Biochemist: Which surface does this 83-residue minibinder cover on its target, a histidine phosphatase family protein from Noviherbaspirillum?

The target sequence is MELILWRHAEAVPGTPDADRPLTEAGKRQAAAMAAWLRPRLPAGIRILVSPATRARQTADALGQPYELCDAITKEQPATELMNAADWPSNPRHVMLVGHQPAFGELVAMILGTSVGKWDMAKGGIWWFSDRQETEKTEVFVKAVLGPEMLLQDGEAATK

The starting binder is SNPDDKVVRIKIKLKTGKTLDLTVTVDDDGNPDYDVSTNDPDADVDVDVVGDALRIAIKLGGLRIPFEFLLADLPLNIHLVQN

Modelled complex:
Amino acid sequence: MELILWRHAEAVPGTPDADRPLTEAGKRQAAAMAAWLRPRLPAGIRILVSPATRARQTADALGQPYELCDAITKEQPATELMNAADWPSNPRHVMLVGHQPAFGELVAMILGTSVGKWDMAKGGIWWFSDRQETEKTEVFVKAVLGPEMLLQDGEAATK
Amino acid sequence: SNPDDKVVRIKIKLKTGKTLDLTVTVDDDGNPDYDVSTNDPDADVDVDVVGDALRIAIKLGGLRIPFEFLLADLPLNIHLVQN
Repeated sequence: MELILWRHAEAVPGTPDADRPLTEAGKRQAAAMAAWLRPRLPAGIRILVSPATRARQTADALGQPYELCDAITKEQPATELMNAADWPSNPRHVMLVGHQPAFGELVAMILGTSVGKWDMAKGGIWWFSDRQETEKTEVFVKAVLGPEMLLQDGEAATK
Repeated sequence: SNPDDKVVRIKIKLKTGKTLDLTVTVDDDGNPDYDVSTNDPDADVDVDVVGDALRIAIKLGGLRIPFEFLLADLPLNIHLVQN
């Protein structure tokens, strides 16, 4: 079962924090990541989105239905994110669209580290796959991508 | 560079200061080769091609991170930074 963590793209500074919209660069970041995700998303993936404007605008770039989820707002700890995802226990693919630093802390929990948190670009993803083997399950990293790598893809692809 | 080569680059920096730089190339025959640079004498890298997937396991600073990429999704540049 797949778990995708998608950090909201670049947002305009200001108040109230929950209403901060994406910048023009943030809209391009979200569009670039959405274009990469759309042909790769597993069928029937459940998409949970923070109610913050910047997270909703990021998820909107996918062009498919999603659910708002208060459990993954900016101030929520990684344990609440894990509970909301209910992964891998629930046999369902899940995407969370939300915030740092909780996503980096959730990555640390998944990788089994006791300290620290992992970096994540604005508009970027961490993608995990839980593989059921005959003897046991194993969690694989399938992608760690920022939108800047995708926006440069046409130029960098010749390397 | 050959645009048909399947390449993944992985850079890891742990909070402890341990680092690992890995480049994996899969040739036209499906054979993987890799170059690794690290400051961790106990680091280890395992690379295998299984069907249309590239599997990599990296041990760095006591942490084991398994990866699985579809060859069709390469090239990729993967940066993992722990704080």

Structural biologist: It covers the target strand running from Glu138 to Val144, the loop around Trp118, and parts of nearby helices. One binder strand makes backbone hydrogen bonds with the target's Val141, another with its Lys117 and Asp119. All structures and binding outcomes here are computed predictions, not measurements.

Biochemist: With the starting binder as the running best, does Ser1Asp/Leu63Asn/Phe69Tyr do anything to binding at all?

Structural biologist: Yes, it greatly weakens predicted binding. Leu63 lies against the target's Thr113 and Trp118, whereas polar asparagine keeps only Thr113. Tyr69 meets the target's Lys142 as phenylalanine does, and position 1 has no lasting contact. Several contacts elsewhere also disappear, so the cost can't be pinned on one mutation.

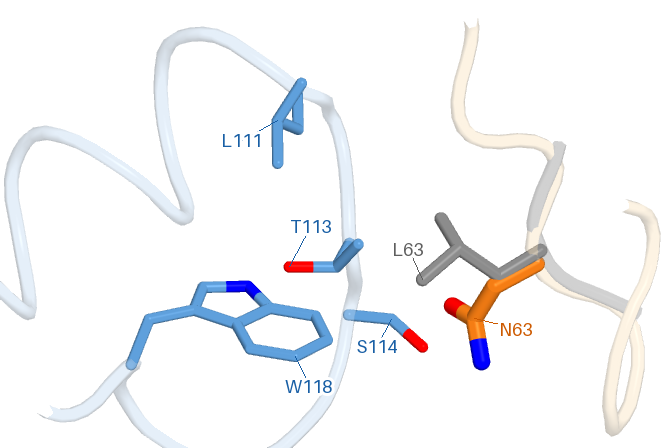
Leu63Asn, with the old side chain gray, the new one orange, and target residues Leu111, Thr113, Ser114 and Trp118 blue. The close-ups each come from a single predicted structure, whose polar contacts are dashed; the text goes by what most predictions agree on, which may be fewer bonds.

Biochemist: Does Ile65Met/Asp73Gln/Leu76Trp help or hurt?

Structural biologist: It hurts predicted binding badly. In a binder loop, neutral Gln73 gives up aspartate's salt bridge to the target's Arg40. Met65 trades the target's Leu111 for Trp118, and the binder's Arg64 loses its bridge to Glu138. Trp76 reaches more of the target, adding Trp36 and Ala143, but apparently doesn't compensate.

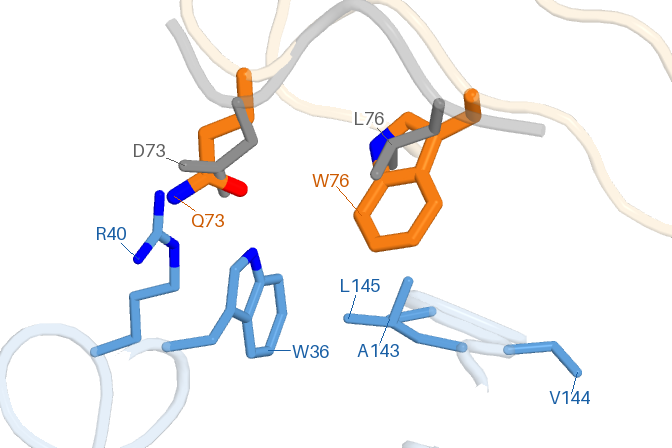
Leu76Trp and Asp73Gln near target residues Trp36, Arg40, Ala143 and Leu145.

Biochemist: Would you keep the Glu68Met/Asn77Asp/Asn83Ser mutant or drop it?

Structural biologist: Either way; predicted binding hardly shifts, so the running best stays. Met68 forfeits a salt bridge to the target's Arg131, and Asp77 leaves its Met149. However, the binder repositions, its Asp52 picks up Arg131, and positions 68 and 83 retain their backbone hydrogen bonds, which may even things out.

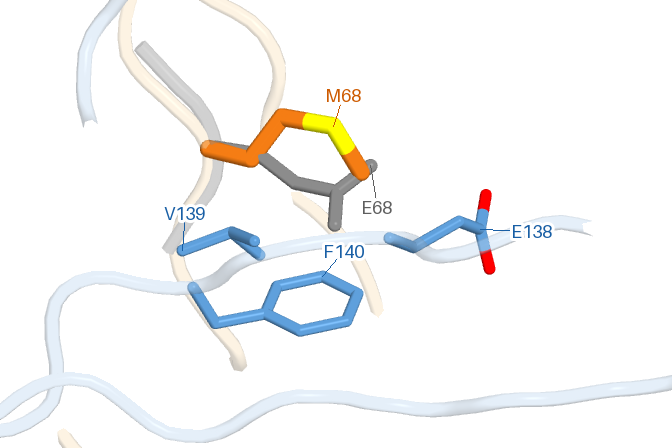
Glu68Met beside target residues Glu138, Val139 and Phe140, with the old binder overlaid on the new pose.

Biochemist: Any binding benefit from Ile12Val/Asn77Leu/Leu80Phe?

Structural biologist: None. It's a large predicted liability. Leu80 nestles among the target's Trp118, Trp126 and Val144, while phenylalanine keeps only the tryptophans. The shorter Val12 no longer reaches Trp118, nor does the binder's Leu14, and Leu77 only grazes the target. A rigid ring at 80 may fit this hydrophobic cluster poorly.

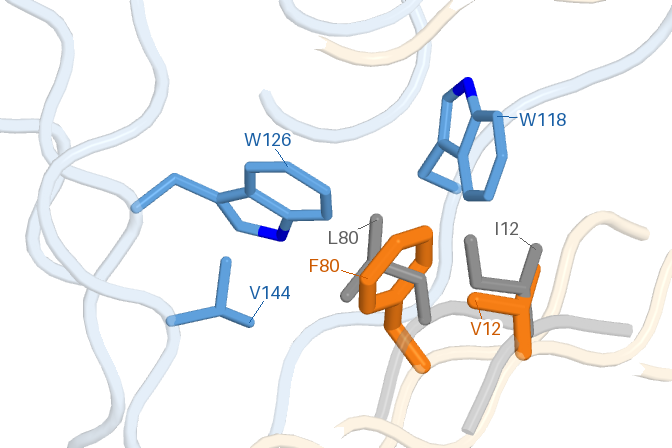
Leu80Phe and Ile12Val with target residues Trp118, Trp126 and Val144.

Biochemist: Is Ile12Phe/Arg55Glu/Asn83Ser predicted to be a stronger binder than the running best, or a weaker one?

Structural biologist: Neither; it's predicted to bind about equally. Phe12 still rests on the target's Trp118, and Ser83 preserves asparagine's hydrogen bonds to Lys117 and Asp119. Glu55 loses arginine's contact with the target's Phe140, which suggests that contact is dispensable.

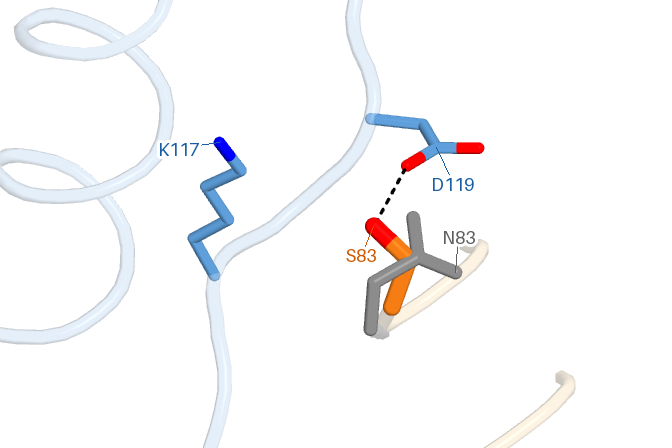
Asn83Ser beside target residues Lys117 and Asp119.

Biochemist: Does binding survive Ala53Thr/Arg55Ile/Gln82Leu intact?

Structural biologist: No, it's predicted to weaken. Gln82 hydrogen-bonds to the backbone of the target's Val115. Leucine lies along the same loop, from Gly116 to Trp118, but has no polar group to make that bond, a plausible cost. Ile55 just brushes the target's Phe140, and Thr53 makes no lasting contact.

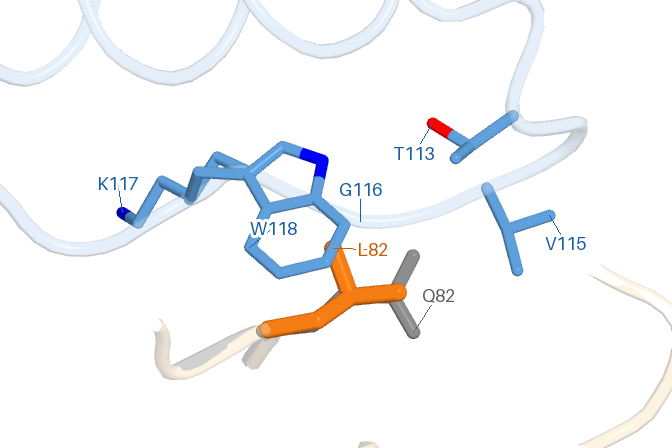
Gln82Leu along the target loop containing Val115, Gly116, Lys117 and Trp118.

Biochemist: Does Phe67Gln/Ile78Val/Gln82Arg affect binding at all?

Structural biologist: Yes, predicted binding weakens sharply. In the running best, Phe67 contacts the target's Val141, Ile78 its Val144, and Gln82 its Val115 and Trp118. The mutant can't be placed reliably on the target, so there are no new contacts to explain the loss.

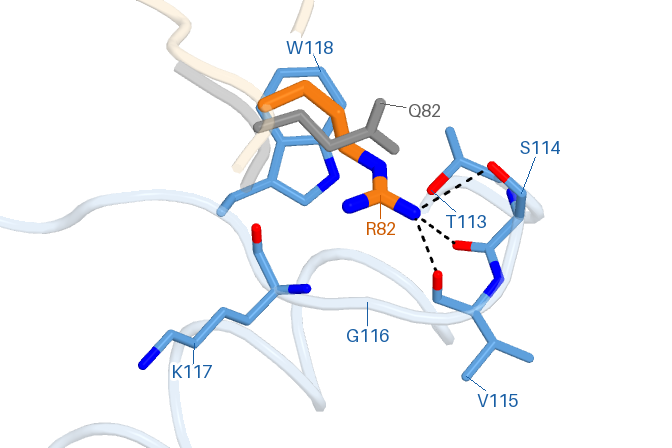
Gln82Arg with the target loop from Thr113 to Trp118.

Biochemist: Does Glu68Asp/Leu80Phe/Val81Leu help or hurt?

Structural biologist: It hurts severely in the predictions, again with no trustworthy bound arrangement. A shorter acid at 68 might struggle to reach the target's Arg131, and Val81 normally pairs with its Asp119. Leu80Phe also recurs, but any blame is conjecture.

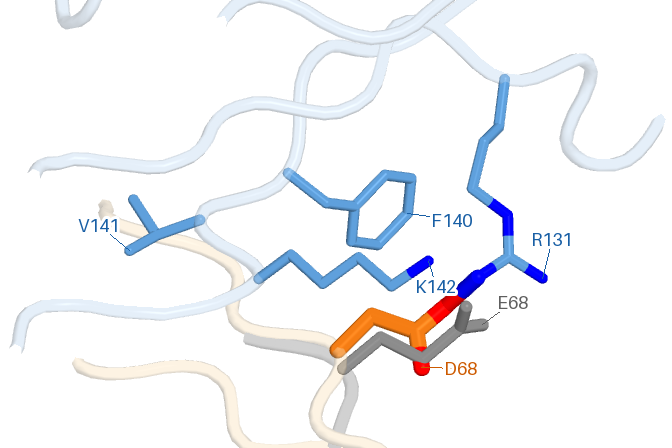
Glu68Asp with target residues Arg131, Phe140, Val141 and Lys142.

Biochemist: Would you keep or drop Ser1Thr/Phe67Tyr/Asn83Gln?

Structural biologist: Drop it; predicted binding suffers. Gln83 retains the backbone bond to the target's Lys117 but loses the hydrogen bond to Asp119. Asparagine and serine both bond with that residue, so glutamine may be too long. Tyr67 still meets the target's Val141, and Thr1 stays out of the interface.

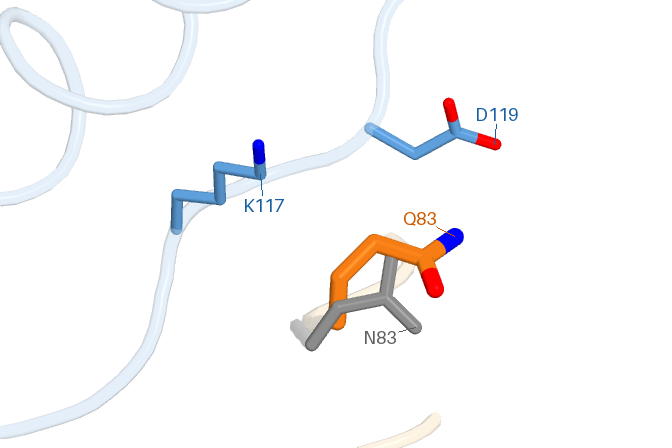
Asn83Gln beside target residues Lys117 and Asp119.

Biochemist: Is there any binding benefit from Arg64Lys/Leu76Gln/Ile78Val?

Structural biologist: None; it's a predicted liability. Lys64 keeps the positive charge but not the salt bridge to the target's Glu138. Polar Gln76 merely skims the target's Leu145, where leucine sits snugly, while Val78 still contacts Val144. Small losses may be adding up.

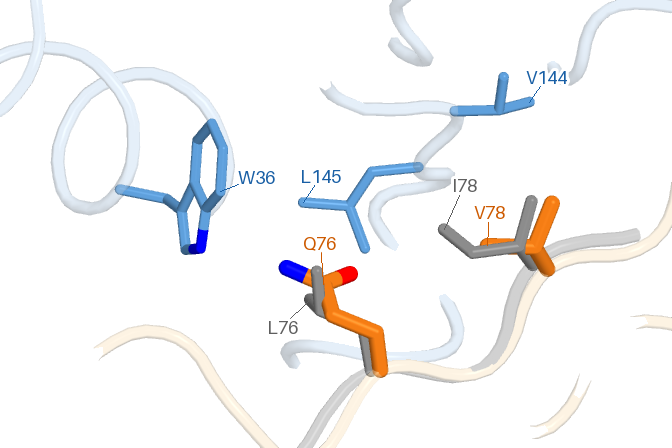
Leu76Gln and Ile78Val near target residues Trp36, Val144 and Leu145.

Biochemist: Which better describes Leu63Ile/Arg64Met/Leu80Met, a stronger predicted binder or a weaker one?

Structural biologist: Neither; its computed binding is equivalent. Flexible Met80 keeps all three of leucine's target partners, Trp118, Trp126 and Val144. Ile63 lets go of Trp118 as the binder's Ile65 picks it up. Met64 can't form the salt bridge to the target's Glu138, so that bridge seems inessential.

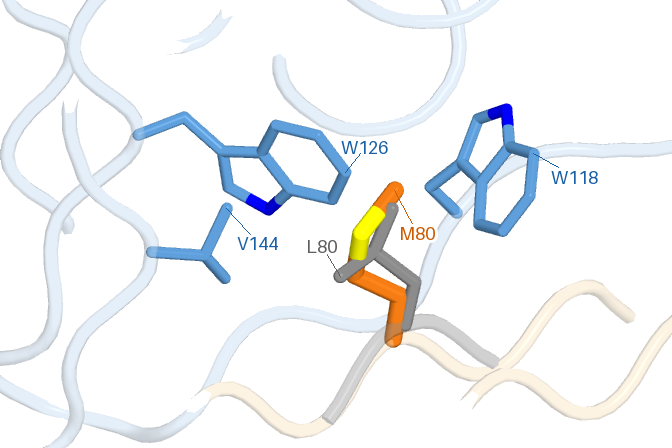
Leu80Met among target residues Trp118, Trp126 and Val144.

Biochemist: Does binding survive Pro66Leu/Leu76Pro/Asn77Lys intact?

Structural biologist: Yes, and it's predicted to improve, making this the running best. Like proline, Leu66 touches the target's Glu138 and Phe140 and pairs with Val141 through the backbone. Lys77 stays on the target's Met149, while Pro76 gives up Leu145. These contacts don't explain the gain. Leucine generally suits a strand better than proline, and proline can stiffen a loop, so backbone preferences may contribute.

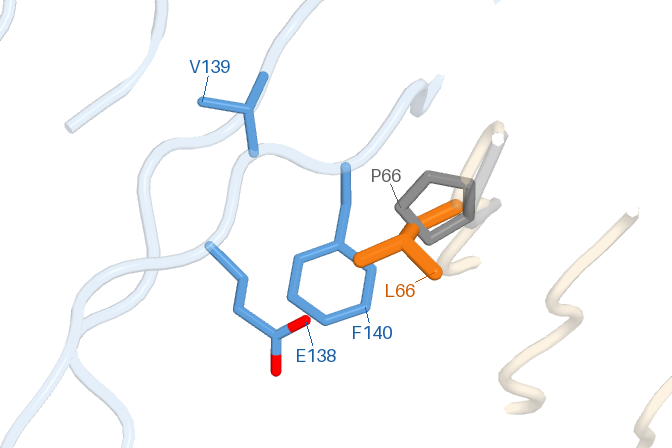
Pro66Leu beside target residues Glu138, Val139 and Phe140.

Biochemist: With those three carried forward, does Asp73Gln/Ile78Tyr/Val81Tyr do anything to binding?

Structural biologist: Yes, it weakens modelled binding greatly. Bulky Tyr78 adds a hydrogen bond to the target's Val144 backbone and reaches Met149, but the binder shifts. Tyr81 loses the backbone pairing with the target's Asp119, and Gln73 loses the Arg40 salt bridge. Two large rings may be more than this binder strand can accommodate.

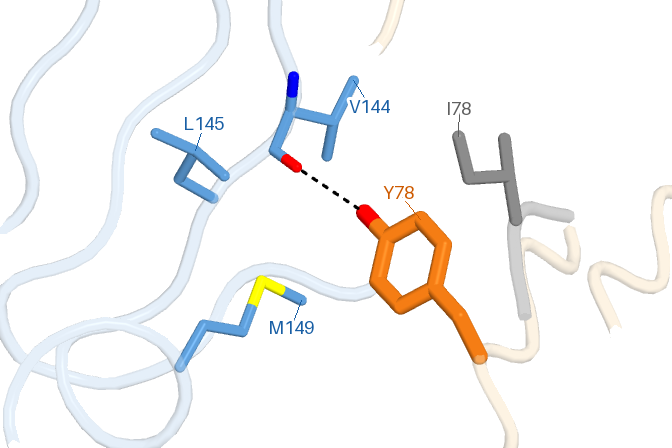
Ile78Tyr near target residues Val144, Leu145 and Met149, with the old binder overlaid on the new pose.

Biochemist: Does Leu66Lys/Leu80Phe/Gln82Glu help or hurt?

Structural biologist: It hurts predicted binding a great deal, although Lys66 gains a salt bridge to the target's Glu138. Glu82 loses the bond to the target's Val115 backbone, probably because a carboxylate can't donate it. Phe80 keeps all three partners this time, yet the binder's Ile78 and Val81 lose their packing against Val144 and Asp119, so the ring may displace its neighbours.

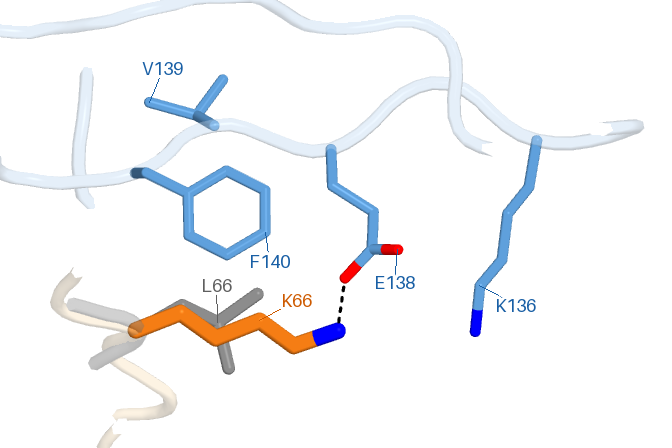
Leu66Lys with target residues Lys136, Glu138 and Phe140.

Biochemist: Would you keep Val50Lys/Ile78Val/His79Val or drop it?

Structural biologist: Keep it; predicted binding improves, and it becomes the running best. Val50 has no lasting target contact, but the long, positive lysine forms a salt bridge with the target's Glu133. Val78 maintains contact with the target's Val144, which position 79 only grazes before and after. The new bridge is a likely contributor, though no mutant isolates it.

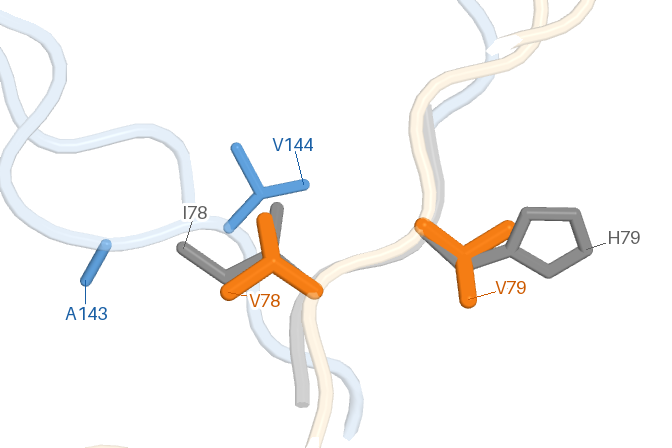
Ile78Val and His79Val beside target residues Ala143 and Val144.

Biochemist: On that background, any binding benefit from Asp48Val/Leu63Gln/Val81Thr?

Structural biologist: No predicted benefit and no harm, so it isn't carried forward. Thr81, branched like valine, keeps both backbone pairing and packing with the target's Asp119. Gln63 has only glancing contacts where leucine rests on the target's Thr113 and Trp118, but the binder's Ile65 reaches Trp118, perhaps compensating. Position 48 remains outside the interface.

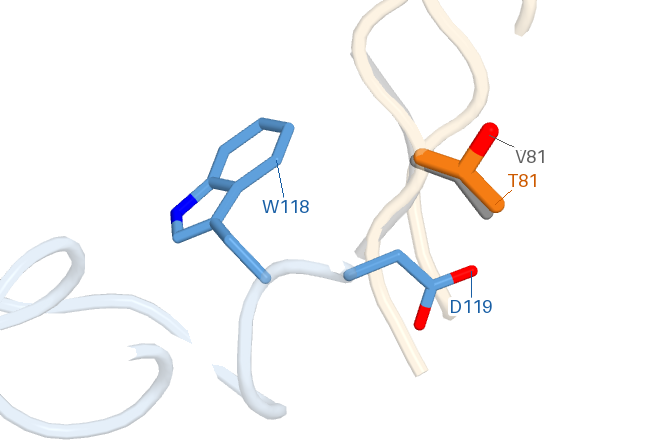
Val81Thr beside target residues Trp118 and Asp119.

Biochemist: Does binding survive Asp4Asn/Leu63Gln/Val81Thr intact?

Structural biologist: No, predicted binding weakens. Here Thr81 keeps only its backbone bond to the target's Asp119, and Gln63 moves to Gly112. The binder's Leu14 leaves Trp118, and its Val78 leaves Val144. This mutant differs from the previous one only at positions 4 and 48, neither in steady contact with the target, so the cause is unclear.

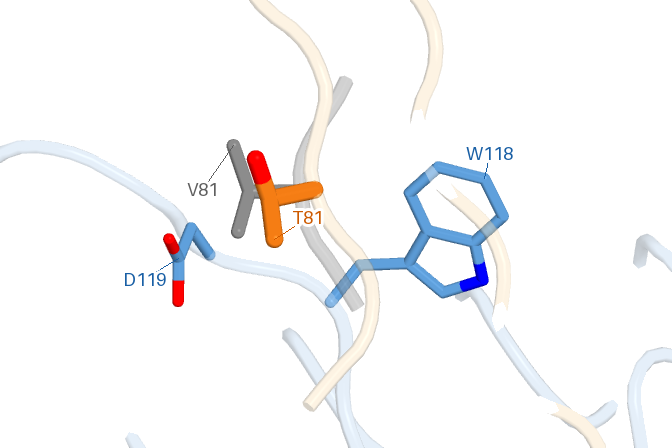
Val81Thr with target residues Trp118 and Asp119.

Biochemist: Which design is best overall?

Structural biologist: The one carrying Val50Lys/Pro66Leu/Leu76Pro/Asn77Lys/Ile78Val/His79Val. It's predicted to bind better than the start, with a confidently modelled interface.

Its sequence is SNPDDKVVRIKIKLKTGKTLDLTVTVDDDGNPDYDVSTNDPDADVDVDVKGDALRIAIKLGGLRILFEFLLADLPPKVVLVQN

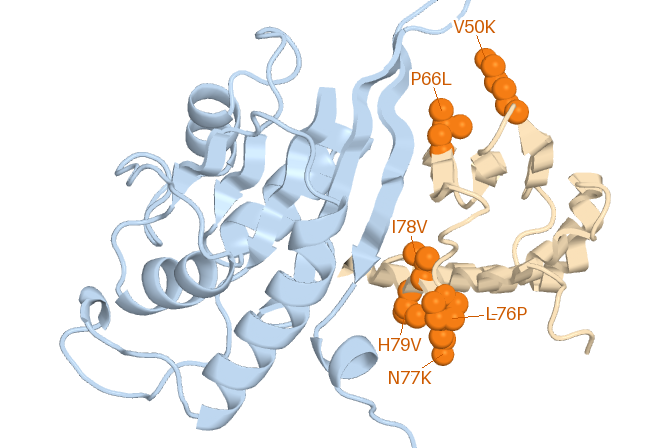
The final complex, with the target pale blue, the binder pale orange, and side chains that differ from the start as orange spheres.

Biochemist: So what does this target want from a binder?

Structural biologist: The predictions favor two backbone pairings: binder positions 66 and 68 with the target's Val141, and 81 and 83 with its Asp119 and Lys117. They favor hydrophobic side chains at 12, 14 and 80 around the target's Trp118, with leucine or methionine at 80 and compact, branched residues at 78 and 81. Glutamine at 82 and asparagine or serine at 83 supply hydrogen bonds to the target loop. The best design also has leucine at 66, Asp73 facing the target's Arg40, and Lys50 facing its Glu133.

They disfavor mutants carrying phenylalanine at 80, tyrosines at 78 and 81, glutamine at 73, or a replacement for Gln82, though each of these comes with other mutations. An added contact appears to be worth little when the existing packing and hydrogen bonds give way.